Designing a minibinder against a carboxymuconolactone decarboxylase family protein

The surface covered by this binder brought together three stretches of its target, a carboxymuconolactone decarboxylase family protein: a helix running into a loop, a leucine set among lysines, and a helix at the C-terminus. The effects described here were computed from the interfaces of predicted structures, and nothing was measured.

The target sequence: MARLTVHTVETAPEAAKPRVEAALKNNGFIPNLIGVLANAPEALAFYQEVGKLNAANSLTPGEVEVIQIIAARTNECGFCVAGHTKLATLKKLLSEQSIKASRALAAGEFDDAKLGALAAFTQAVMAKKGAVSDAELKAFFDAGYNQQQAVEVVMGVALATLCNYVNNVAQTDINPELQAFA

The starting binder, 74 residues long: GEELEKVLEALDELLDADDDEDIIFKAANNIAKYKYYYGKDGEYADEITEIFNLFLDYYVKGDEEAKEKLEEFL

Modelled complex:
């Protein structure tokens, strides 16, 4: 049982109702994360707006999901691991092996060396709170990424961390629609 | 049973979606939900789990044989 209220459209604060309704329409169900975020209407707004900006990144949708899965696994958020595994699987954003490697924090086990380099950089950013070594940053660039994308990795980690921490504070239950991907 | 009928209705919606990814994604939600609720225990647990796995083989991996097997449930 979650430690914070998990809102429906009916129970949500008035300022959050339109965004909970939009989430229901867009997903076909209300992800419990959305229900928890609705306790703070500005946090829900932040999540949805930054999510749109993150989707407009120069990184591919698959690269965006590598970052999200790695962050969720690192921050021990099972909800977010399940949600992003489902998204990467059903939208065909990543190979089965790349999803497995992301979930295992196994940068050397990607079937795409460039994705492996992205994974390694993401892990270094999280482990060192952004203070990666010169060699780590160089390896990221040598793999074919650029300065914009170094910042976009940090942006993705920030977005993921909001979701991961809210779920961990709330002890958010994983929705039935997500459990098969947990 | 009613459990299997719900899964078959979701499967029918998915196969009738005519490549509309929003419809397919939402129908997949129902199949995944019913696999969670009914796929571990119960009268039709094996069939429901098989439908979920065949859906993934067809939709994600492009396995047309899996599609044919799914159609046999309908």

The binder's second helix carried F25, K26, N29, K33, Y36 and Y37 across all three stretches. Its third helix placed F52 against the target's A180 and F181, and F55, Y59 and V60 around the target's T89, L90 and K92. Each trial made two substitutions in the incumbent, the best design so far.

With Y37L and N53Y, in trial 1, the predicted complex seemed more tightly bound. Y37 had rested on the target's P176, whereas leucine found no steady partner at this stage, and position 53 had none before or after. The contacts did not explain the gain. Both substitutions were kept.

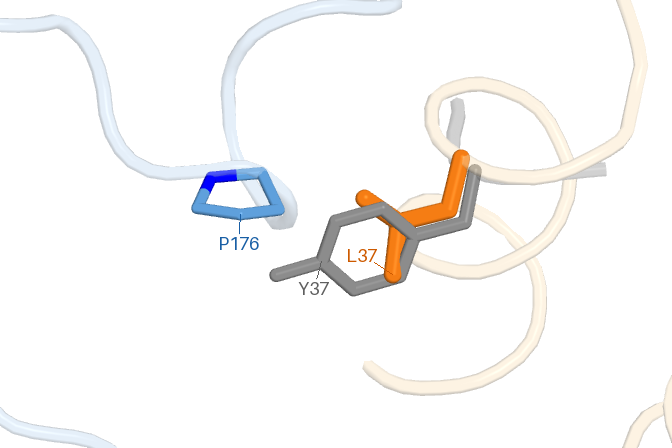
Y37L beside the target's P176, with the old side chain gray, the new one orange and the target blue. Each close-up shows one of several predicted models, with close polar atoms joined by dashes; a bond that most other predictions lack is treated as absent in the text.

Trial 2 modeled D12E and L14F, which appeared to enhance binding. Both lay in the binder's first helix, without lasting target contact in either form, so again the interface offered no explanation. This became the incumbent.

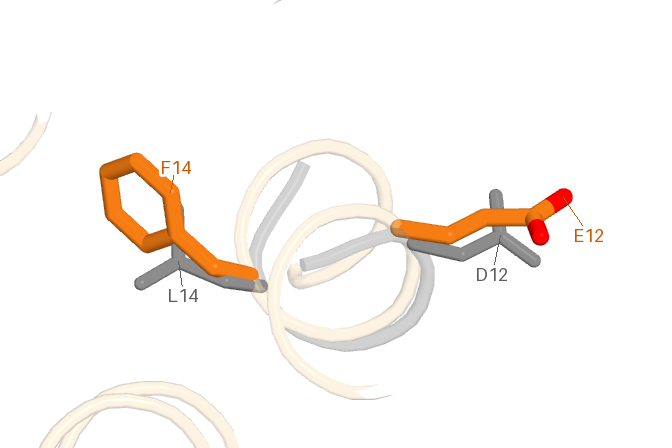
D12E and L14F, with no target residue near enough to draw.

Trial 3 brought K35E and V60I, and predicted affinity worsened sharply. Position 35 still only grazed the target's A180, and isoleucine sat on the target's T89 as valine had. The binder's A28 and Y59 gained contacts with the target's L90, but its F52 left the target's F181. Losing that aromatic pairing may have outweighed the gains.

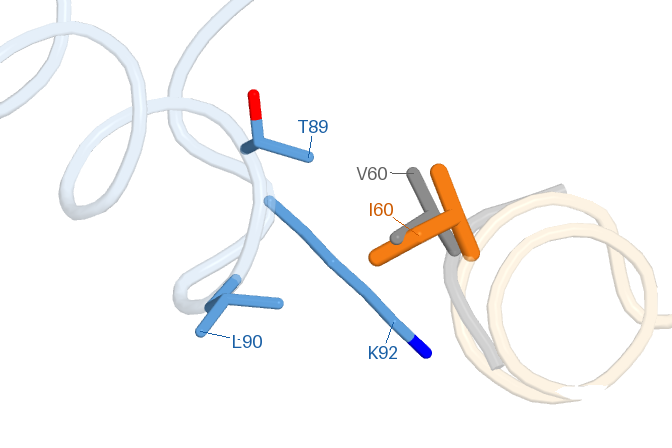
V60I with the target's T89, L90 and K92.

Given F25H and F55T in trial 4, the binder was predicted to fall far short of the incumbent. Both phenylalanines had lain against the target's L90. Histidine kept only the contact with neighboring K91, and threonine held nothing steadily. These smaller, more polar side chains probably left the leucine poorly covered.

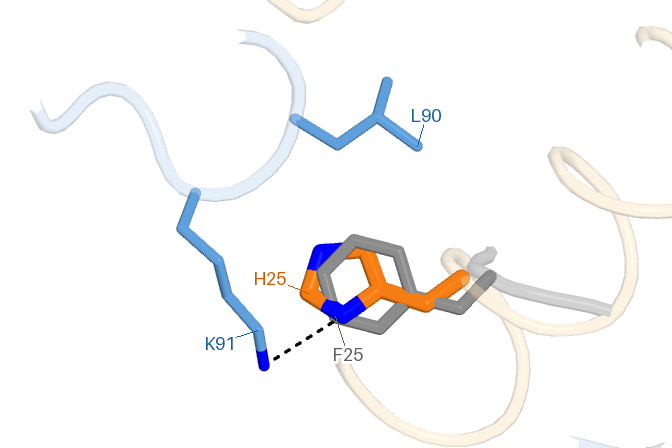
F25H with the target's L90 and K91.

Per the model, F52N and F55W in trial 5 probably impaired recognition severely. F52 had covered the target's A180 and F181, and F55 its L90. The variant could not be placed reliably, so its contacts were unknown. Removing one ring and enlarging the other may have spoiled the hydrophobic fit.

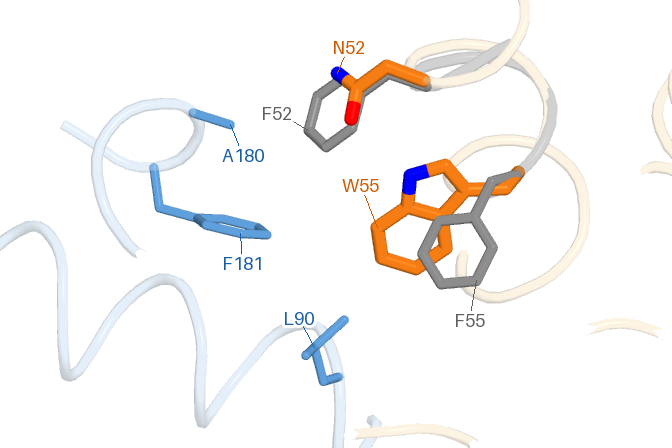
F52N and F55W with the target's L90, A180 and F181.

In trial 6, N29F with V60S was computed to be strongly unfavorable. The binder's N29 had hydrogen-bonded to the target's K86 and N27 backbone, which a phenylalanine side chain cannot do, and serine offered the target's T89 less nonpolar surface than valine. No dependable arrangement emerged to check either explanation.

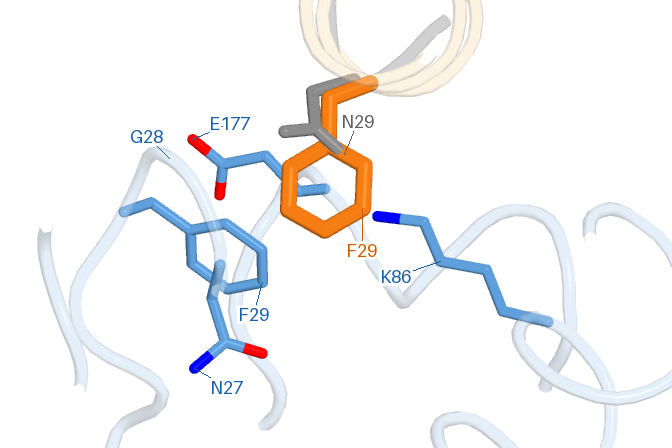
N29F, laid onto the earlier design's pose, with the target's N27, G28, F29, K86 and E177.

With A32V and V60H, in trial 7, the modeled complex seemed much more loosely bound. Alanine had only brushed the target, while valine pressed on its E177 and F181. Histidine kept the target's T89 and reached its E96 and L94 backbone. Yet the binder's N29 lost the target's E177, and F52 lost the target's F181, suggesting that new contacts had displaced better ones.

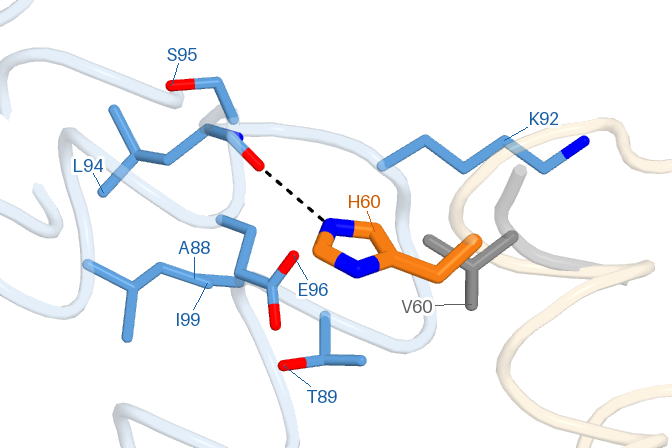
V60H among target residues including T89, L94 and E96.

Trial 8 modeled F25M and Y59H, and binding appeared stronger. Flexible, nonpolar methionine preserved the packing on the target's L90 and K91. In the incumbent, Y59 had engaged only the target's K92. Histidine retained that, lay against the target's L90 and hydrogen-bonded to its backbone. The binder's K26 also gained a hydrogen bond to the target's K25 backbone, and K33 a salt bridge to the target's E177. Both substitutions were carried forward, though neither could be credited alone.

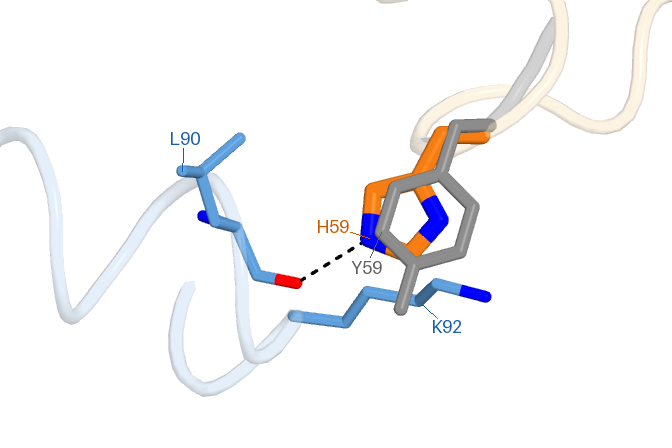
Y59H with the target's L90 and K92.

Trial 9 introduced A32T and K61R, and predicted affinity dropped steeply. Two glancing contacts became substantial: threonine met the target's F181 and hydrogen-bonded to its E177 backbone, and arginine formed a salt bridge with its E96. But the binder's F52 again lost F181, perhaps crowded out by the larger residue at 32.

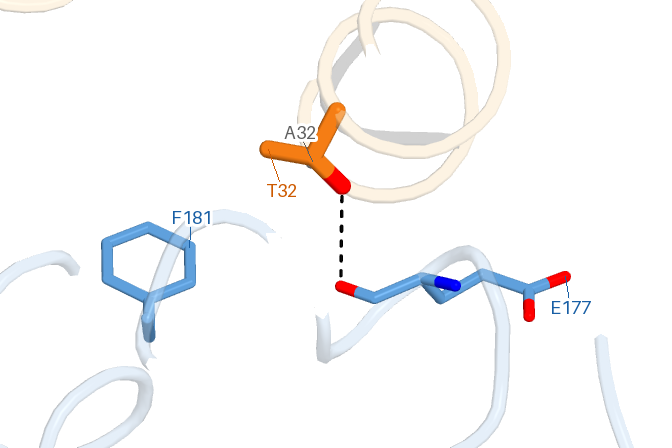
A32T with the target's E177 and F181.

Carrying M25Y and H59Y in trial 10, the binder was predicted to underperform the incumbent. Y25 touched the target's L90 and K91 as methionine had. Y59 held the target's K92 but gave up histidine's packing and hydrogen bond at L90, a plausible source of the decline.

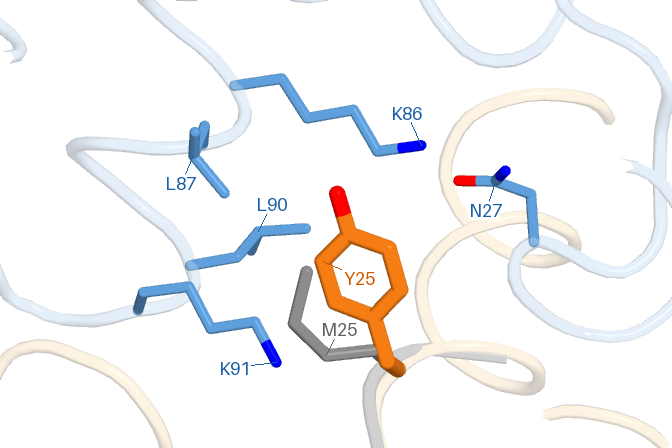
M25Y among target residues including K86, L90 and K91.

According to the model, H59D and V60E in trial 11 probably weakened recognition greatly. Aspartate retained only a backbone hydrogen bond to the target's K92, and glutamate merely skimmed the area around the target's T89, where valine had packed. Despite the nearby lysines, negative charges seemed a poor exchange for close packing.

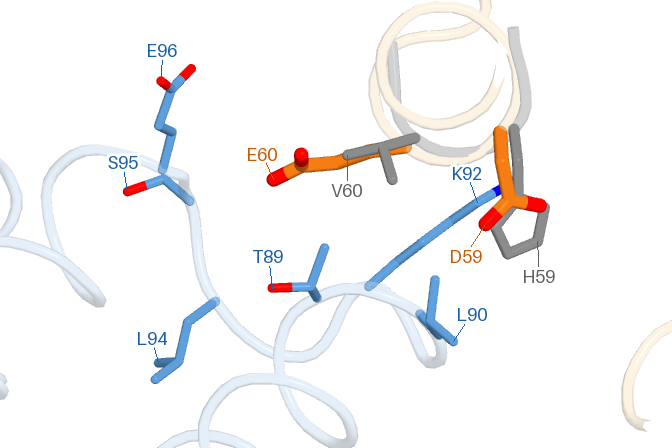
H59D and V60E with the target's T89, L90, K92, L94, S95 and E96.

For A32M with Y36F, in trial 12, the prediction was highly unfavorable. Phenylalanine preserved tyrosine's contacts with the target's P176 and Q179. Methionine leaned on the target's E177 and F181, and the binder's F52 lost F181, just as it had with valine or threonine at 32.

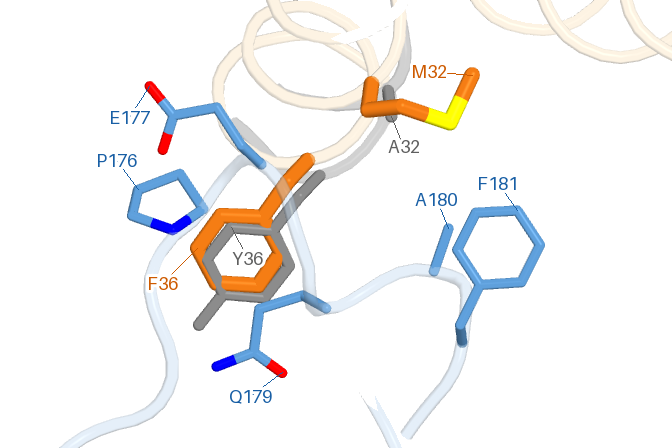
A32M and Y36F with the target's P176, E177, Q179, A180 and F181.

With F55L and H59Y, in trial 13, the predicted complex seemed more loosely bound. Both positions lost their hold on the target's L90, with leucine perhaps too short to replace the ring. A new salt bridge from the binder's E21 to the target's K91 apparently did not compensate.

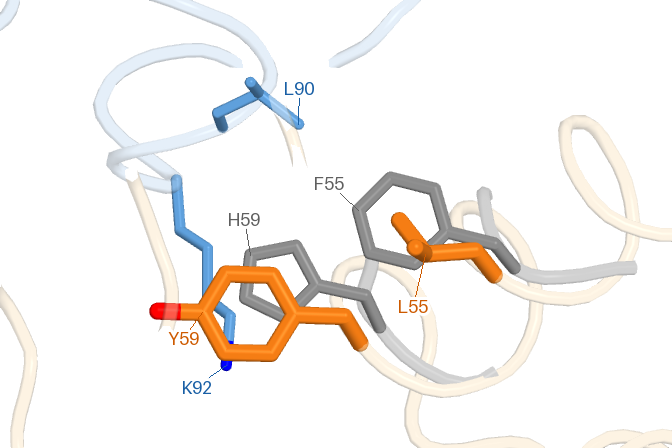
H59Y and F55L with the target's L90 and K92.

Trial 14 modeled N29V and H59Y, which appeared to impair binding heavily. Valine still rested on the target's F29 and E177 but lacked asparagine's hydrogen bonds to its N27 and K86. That suggested position 29 needed more than shape, although Y59 also let go of the target's L90, and the binder's K26 lost its hydrogen bond.

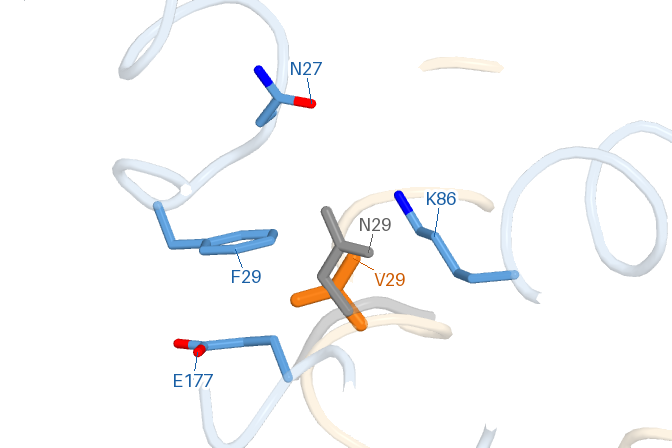
N29V with the target's N27, F29, K86 and E177.

Trial 15 made K33E and H59Y, and computed affinity worsened. Glutamate still lay against the target's P176 and E177, but the salt bridge to E177 gave way to a probably repulsive pairing of like charges. Y59 touched the target's L90 without hydrogen-bonding to it, and the binder's M25 and K26 also lost contacts.

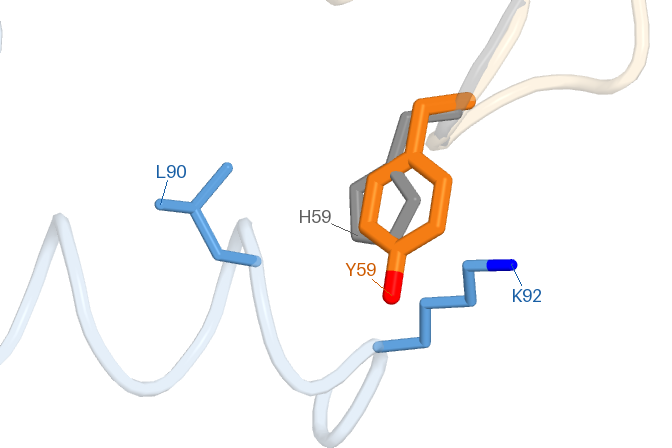
H59Y with the target's L90 and K92.

Given K26R and A32R in trial 16, the binder was predicted to perform far below the incumbent. K26 had engaged the target's K25 backbone and N27, while A32 had sat lightly by the target's C-terminal helix. The variant's placement was too uncertain to read, though crowding by arginine would fit the other results at 32.

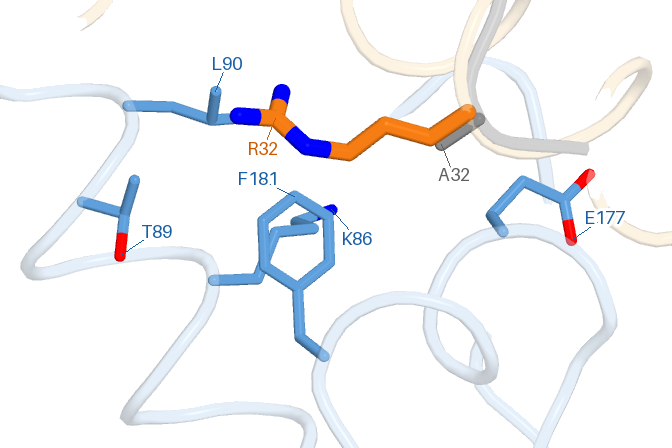
A32R, laid onto the earlier design's pose, with the target's K86, T89, L90, E177 and F181.

The best design overall came from trial 8 and carried D12E, L14F, F25M, Y37L, N53Y and Y59H. It was predicted to bind far better than the start, with a confidently modeled interface in which its L37 did rest on the target's P176.

The final sequence: GEELEKVLEALEEFLDADDDEDIIMKAANNIAKYKYLYGKDGEYADEITEIFYLFLDYHVKGDEEAKEKLEEFL

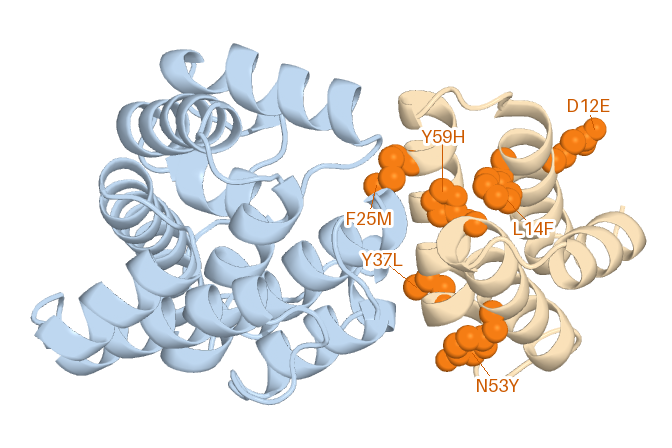
The final complex, with the target pale blue, the binder pale orange and side chains that differ from the start as orange spheres.

So what did this target want? Because substitutions came in pairs, the lessons for single positions remained inferences. The predictions favored surrounding the target's L90 with a nonpolar M25, an aromatic F55 and a hydrogen-bonding H59, with a compact V60 on the target's T89. They favored asparagine at binder position 29 for its hydrogen bonds, lysine at 26 by the target's K25 backbone, and a positive charge at 33 facing the target's E177. Along the target's C-terminal helix, they favored aromatic rings at binder positions 36 and 52, with a small alanine at 32. They argued against enlarging position 32, putting acids at 33, 59 or 60, uncovering the target's L90, and adding contacts at the expense of the one between the binder's F52 and the target's F181.